Changes to a minibinder against an F-box protein

The target was an F-box protein from rosids, possibly a single domain of it: MEKIGVRRTFPVLAKWYLKAAEGGYVRAMYNASLCYSSGVGLSQSRRQARKWMRRAADRGHSKAQFEHGLALFSEGEMMKAVVYLELATRSGETAATHVKNVILQQLSATSRERALLLAENWRALPSSR

The starting minibinder was: MPPEGLSPEEAEAGERYLHRQAAKGMRPTLRRWLRNAERSPNDSPVNRAYIRALKQKIRELAQ

A model of the two together, with the target as the first chain:
């Protein structure tokens, strides 16, 4: 349940997310990205939101992998997008399953094999968690 | 790992608030991508699957 008191304490919390993200905490990276994309608690910045979303995705955050994949697709980066969407699917983001399967089906056999190999050999970057 | 000056309950409530507010803030971006995909003359299986994924994400964020 959301309360008026939460609104008053949130600016402190948003700054804490950014500080913790800079310290390598993956959940804080995701939350900092949300603050930057929405302008809640931090000044809105698409560039910073994309940076922190990517960093969280590269460290195994499943929702960040899905959202980063959607963003990459919107930017025309289909090969990169499908790799992140595959990772998100493997991490339990079931909403990513259909779109990544359709992308894989439309790729050439060579490109499909490469995308799957990249996902199979993918390793999360180190985090403080 | 709660911030200094907040109880664990306050930190949890704040994160729920962030996710609710960020979902509202993320919806304009997702809706922009959705509009672009829907207005595209490219009626491909990939474009339709992407539209479905965006709609599902928007629905998920509304909860």
């Amino acid at each position: 349940m959301e309360k008026i008191g939460v609104r008053r304490t949130f600016p402190v919390l948003a700054k804490w997310y950014l500080k913790a993200a800079e310290g390598g905490y993956v959940r804080a990276m995701y939350n900092a990205s949300l603050c930057y994309s929405s302008g809640v608690g931090l000044s809105q910045s698409r560039r910073q939101a994309r940076k922190w979303m990517r960093r969280a995705a590269d460290r195994g955050h499943s929702k960040a992998q899905f959202e980063h994949g959607l963003a990459l697709f919107s930017e025309g980066e289909m090969m990169k997008a499908v790799v992140y969407l595959e990772l998100a699917t493997r991490s339990g983001e079931t909403a990513a399953t259909h779109v990544k399967n359709v992308i894989l089906q439309q790729l050439s056999a060579t490109s499909r094999e490469r995308a799957l190999l990249l996902a199979e050999n993918w390793r999360a970057l180190p985090s403080s968690r | 790992m709660p911030p200094e000056g907040l109880s664990p309950e306050e930190a949890e409530a704040g994160e729920r608030y962030l996710h609710r507010q960020a979902a509202k803030g993320m919806r304009p971006t997702l809706r922009r991508w959705l509009r672009n995909a829907e207005r595209s003359p490219n009626d491909s299986p990939v474009n339709r699957a992407y539209i479905r994924a965006l709609k599902q994400k928007i629905r998920e964020l509304a909860q």

All structures and binding outcomes here are computational predictions, and none has been measured.

The first step combined M1F, L18F, G25P and A49E, and was predicted to weaken binding greatly. Leu18, on the binder's first helix, had packed against the target's Phe10, Tyr17, Asn31, Leu34 and Cys35. The bulkier phenylalanine kept most of these, trading Asn31 for Val40. Pro25 put a poor helix former in the same helix, and Glu49, on the second, set a charge against the target's nonpolar Val99 and Val102. Any of these could have contributed, and the starting design remained the current lead.

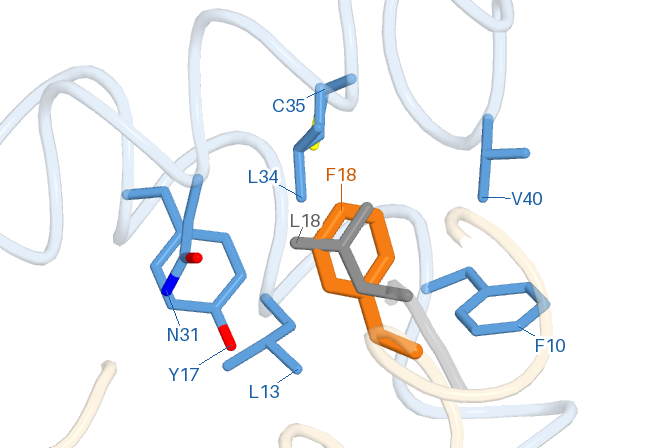
L18F near the target's Phe10, Tyr17, Leu34 and Cys35, with the old side chain gray, the new one orange and target residues blue. These views use one predicted model apiece and draw its polar contacts as dashes; the text follows the consensus of the predictions, so the two can differ.

Next came E15H, which was predicted to strengthen binding and became the current lead. Glu15, in the first helix, had formed a salt bridge with the target's Arg27 and a hydrogen bond with Asn31. Histidine gave up both to pack on and hydrogen-bond with the target's Tyr17, while the binder's Leu18 shifted toward the target's Leu13 and Ala14. A ring offering both packing and polar contact apparently suited this spot better than a charge pair.

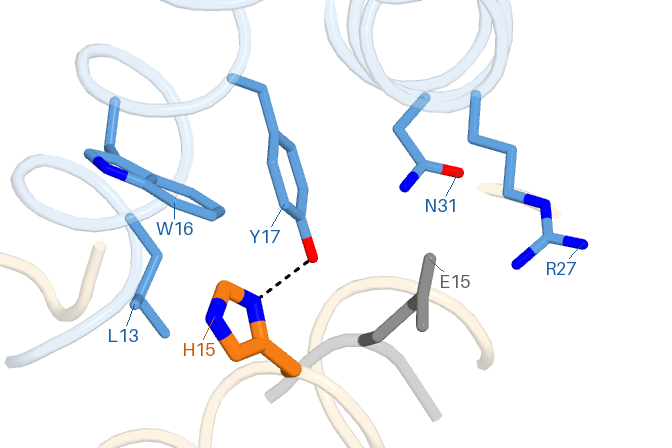
E15H with the target's Tyr17, Arg27 and Asn31.

M1I, L18G, P45K and R52N together scored below the current lead and were dropped. Ile1 added packing on the target's Trp16 and Tyr25, and Lys45 stayed peripheral. Asn52, however, lost the arginine's contact with the target's His98, and Gly18 left the leucine's hydrophobic pocket nearly empty. That cavity was a plausible cause, though it was not tested separately.

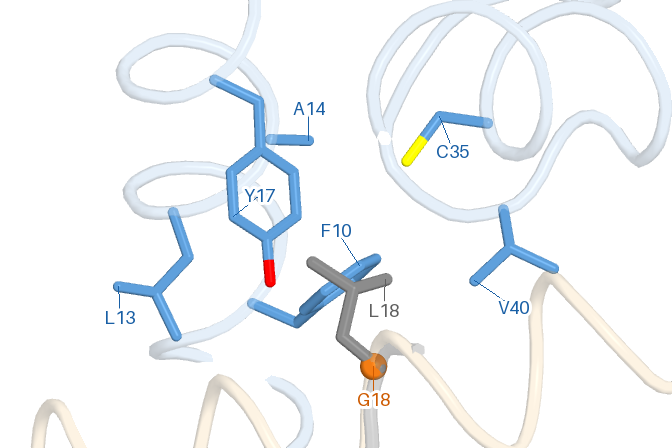
L18G amid the target's Phe10, Leu13, Ala14, Tyr17, Cys35 and Val40.

The pair W33Y and V46I was predicted to stabilize the complex, and both were carried forward. Tyr33, in the first helix, kept the tryptophan's contacts with the target's Ala71 and Ser74 but lost Leu70. Ile46, in the second, touched the same target residues as valine had: Phe73, Val102, Ile103 and Gln106. Its extra carbon may have filled this largely nonpolar patch better, but neither change could be credited alone.

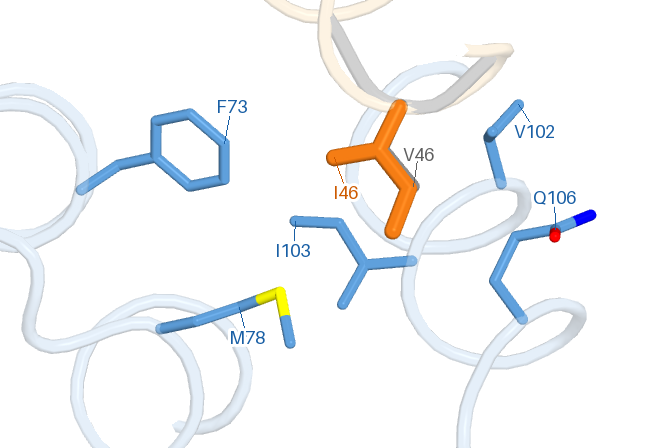
V46I beside the target's Phe73, Met78, Val102, Ile103 and Gln106.

For L18N alone, the predicted effect was negative, so leucine stayed. Asparagine only grazed the target's Phe10, Leu13, Tyr17 and Val40, where leucine had packed firmly. The two side chains are similar in size, which suggested that this pocket needed hydrophobic character as well as volume.

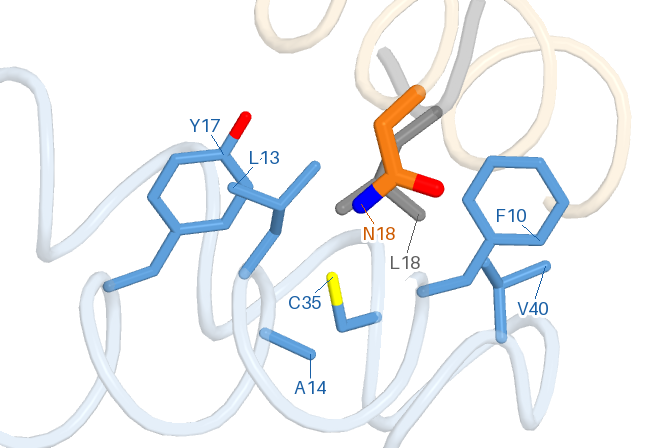
L18N with the target's Phe10, Leu13, Tyr17 and Val40.

E10L, G14S, Y17F and Q56V scored about level with the current lead and were not kept. Along the first helix, Leu10 reached the target's Val6 and Thr9, Ser14 hydrogen-bonded to Thr9, and Phe17 added contact with Arg7. On the second, Val56 loosened the contact with the target's Ala95. The gains may have been minor or offset by losses.

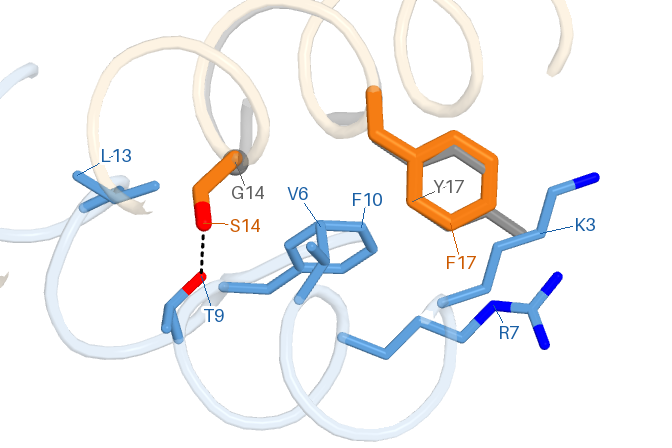
Y17F and G14S near the target's Val6, Arg7, Thr9, Phe10 and Leu13.

Combining H15E with L18N was predicted to destabilize the complex severely, and both were discarded. Glu15 regained its salt bridge with the target's Arg27, and both new residues hydrogen-bonded to Asn31. These bonds seemingly could not replace the histidine's contact with the target's Tyr17 or the leucine's broad packing, in line with each position's single-change result.

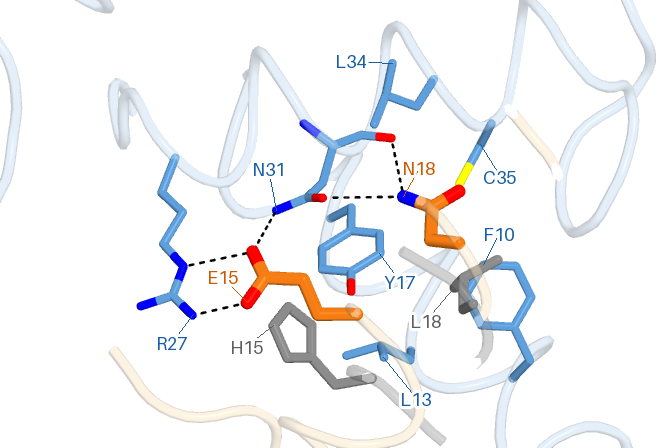
L18N and H15E with the target's Phe10, Tyr17, Arg27 and Asn31.

L18N with G25A scored far below the current lead and was set aside. Asn18 again made only glancing contact with the pocket, while Ala25, like the glycine, just brushed the target's Ser37 and Ser38. The drop exceeded that for L18N alone, hinting that even a methyl group at position 25 was costly, although the contacts did not show why.

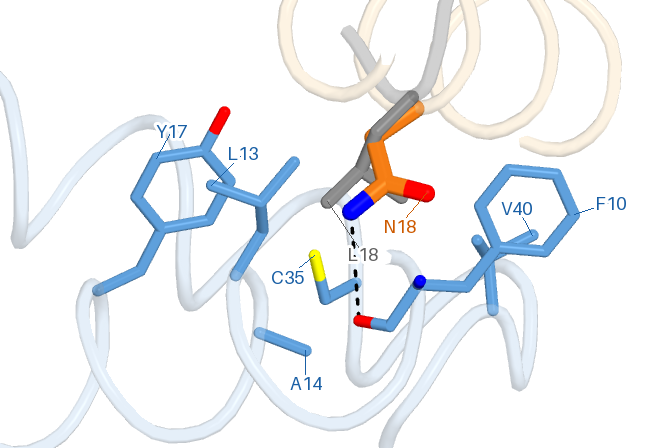
L18N facing the target's Phe10, Leu13 and Tyr17.

The following step made P3Q, L6V, L18K and A49P, with a strongly negative predicted effect, and none was retained. The variant could not be placed reliably on the target, so its contacts were unknown. In the current lead, the loop residues Pro3 and Leu6 covered the target's Thr9, Leu13 and Trp16, and Ala49 sat against Val99 and Val102. A charge at hydrophobic position 18 and a proline within the second helix were both likely liabilities.

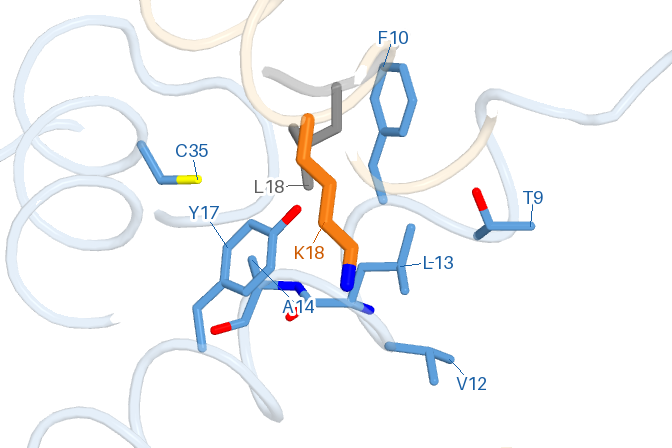
L18K, laid onto the earlier design's pose, near the target's Phe10, Leu13, Tyr17 and Cys35.

K57R left predicted binding essentially unchanged and was not adopted at this step. Arginine, on the second helix, preserved the lysine's salt bridge with the target's Glu67, added a hydrogen bond to Tyr30, and packed on Phe66 and Leu70. It also remained near the target's positively charged Lys63. More contacts did not by themselves bring a better prediction.

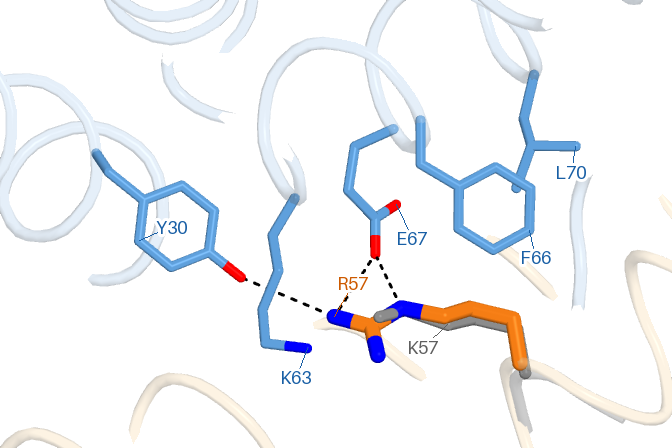
K57R with the target's Tyr30, Lys63, Phe66, Glu67 and Leu70.

Y17E, H19Q, Q56A and K57R together were predicted to strengthen binding, and all four entered the current lead. Glu17 still packed on the target's Val6 and Phe10, Gln19 made only light contacts, as the histidine had, and Ala56 drew back from the target's Ala95. Arg57 repeated its earlier interactions. Since K57R alone had been neutral, the gain presumably required at least one other change, but the contacts did not reveal which.

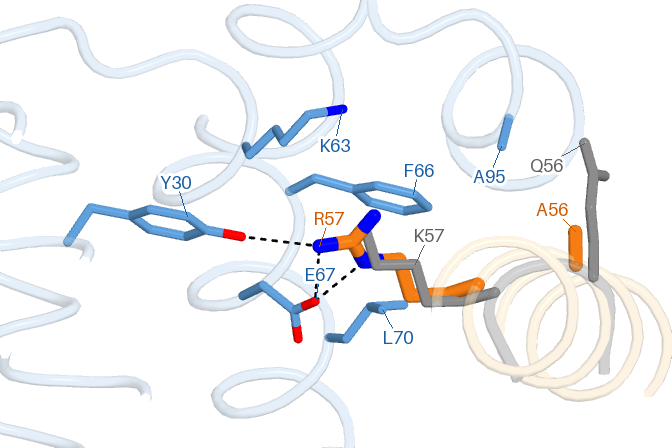
K57R and Q56A near the target's Tyr30, Phe66, Glu67, Leu70 and Ala95.

With R32H, the design scored much like the current lead, which stayed in place. Arg32, in the first helix, had packed against the target's Arg46 despite their like charges, whereas histidine made no lasting contact. Relief of repulsion may have balanced the lost packing, or neither mattered much.

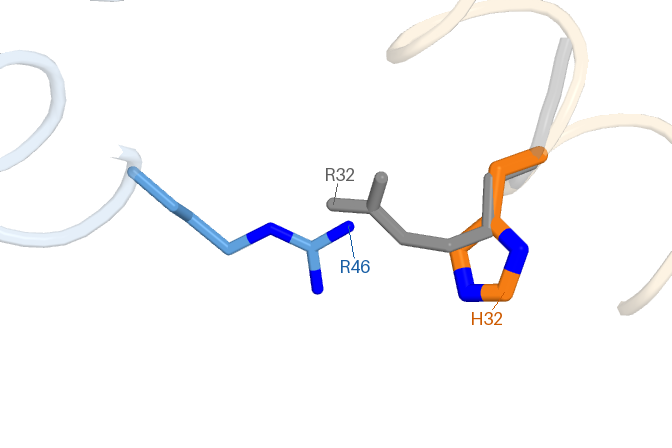
R32H and the target's Arg46.

G25S with R57K was predicted to weaken binding sharply, and the pair was dropped. Ser25 pressed against the target's Ser38, and Lys57 kept the Glu67 salt bridge but lost Tyr30 and Leu70. The binder's Leu18 and Ala22 also shed contacts. Lysine and arginine had performed alike earlier, so suspicion fell on Ser25, which may have nudged the first helix away, though arginine could have mattered more in this background.

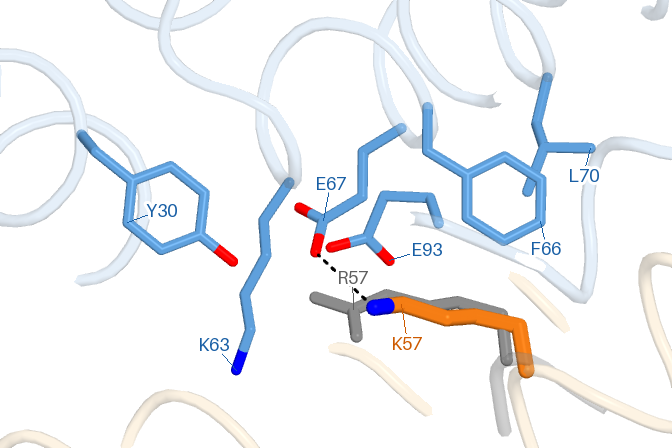
R57K with the target's Tyr30, Phe66, Glu67 and Leu70.

The predicted effect of A23M was neutral, and alanine was retained. Methionine at this first-helix position only skimmed the target's Leu34, just as alanine had. The longer side chain apparently found little to pack against.

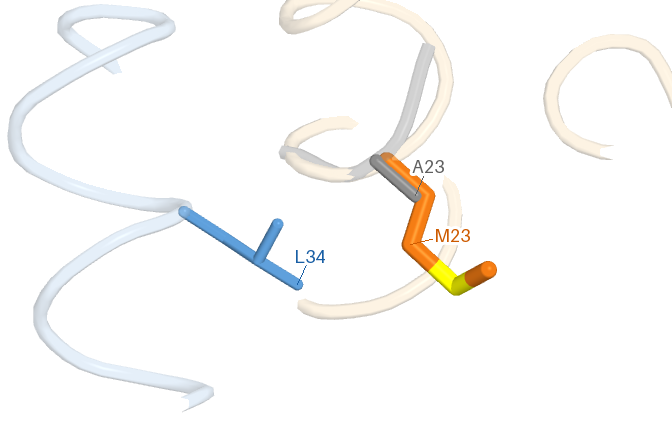
A23M beside the target's Leu34.

E10A made no appreciable difference to predicted binding and was not carried forward. Glu10 had made only fleeting contact with the target's Thr9, and alanine made no steady contact, consistent with a position at the rim of the interface.

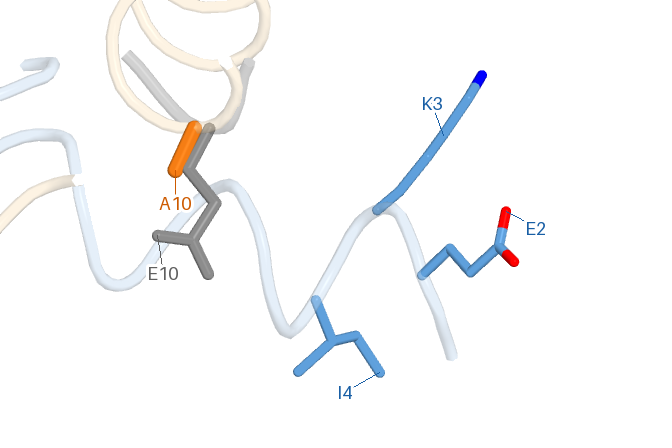
E10A near the target's Glu2, Lys3 and Ile4.

A22K with Y33L was predicted to destabilize the complex markedly, leaving the current lead as it was. Ala22 had nestled against the target's Leu34 and Cys35; lysine lost Cys35 while hydrogen-bonding to Asn31. Leu33 only brushed the target's Ala71 and Ser74, where tyrosine had packed. Crowding at 22, the missing ring at 33, or both could explain the loss.

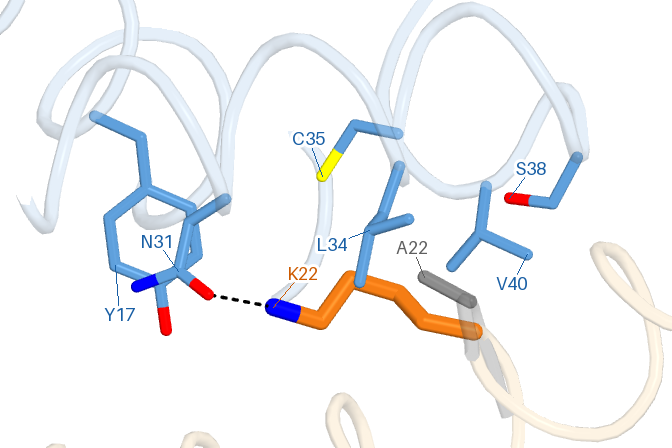
A22K with the target's Asn31, Leu34 and Cys35.

The best design overall carried E15H, Y17E, H19Q, W33Y, V46I, Q56A and K57R. It scored far above the start, with a confidently predicted interface.

Final sequence: MPPEGLSPEEAEAGHRELQRQAAKGMRPTLRRYLRNAERSPNDSPINRAYIRALKARIRELAQ

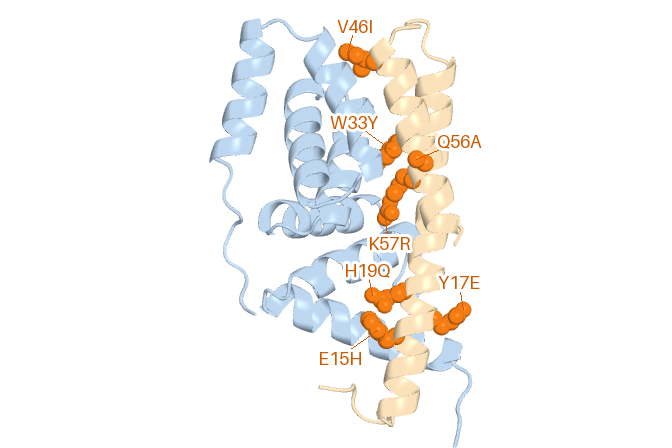
The whole final complex, with the target pale blue, the binder pale orange and side chains that differ from the start as orange spheres.

The predictions favored a binder whose first helix placed leucine at 18 among the target's Phe10, Leu13, Tyr17, Cys35 and Val40, with histidine at 15 against Tyr17. Less directly, since these changes came in groups, they favored alanine at 22, glycine at 25 and an aromatic ring at 33. On the second helix, the best design covered the target's Leu70, Phe73, Val99 and Val102 with Ile46, Ala49 and Tyr50, and either lysine or arginine at 57 could pair with Glu67. Binder positions 10, 23 and 32 tolerated the single changes tried. The predictions argued most clearly against trading nonpolar packing at 18 for polar groups, and more tentatively against any side chain at 25, helical prolines, and charges at 22 or 49.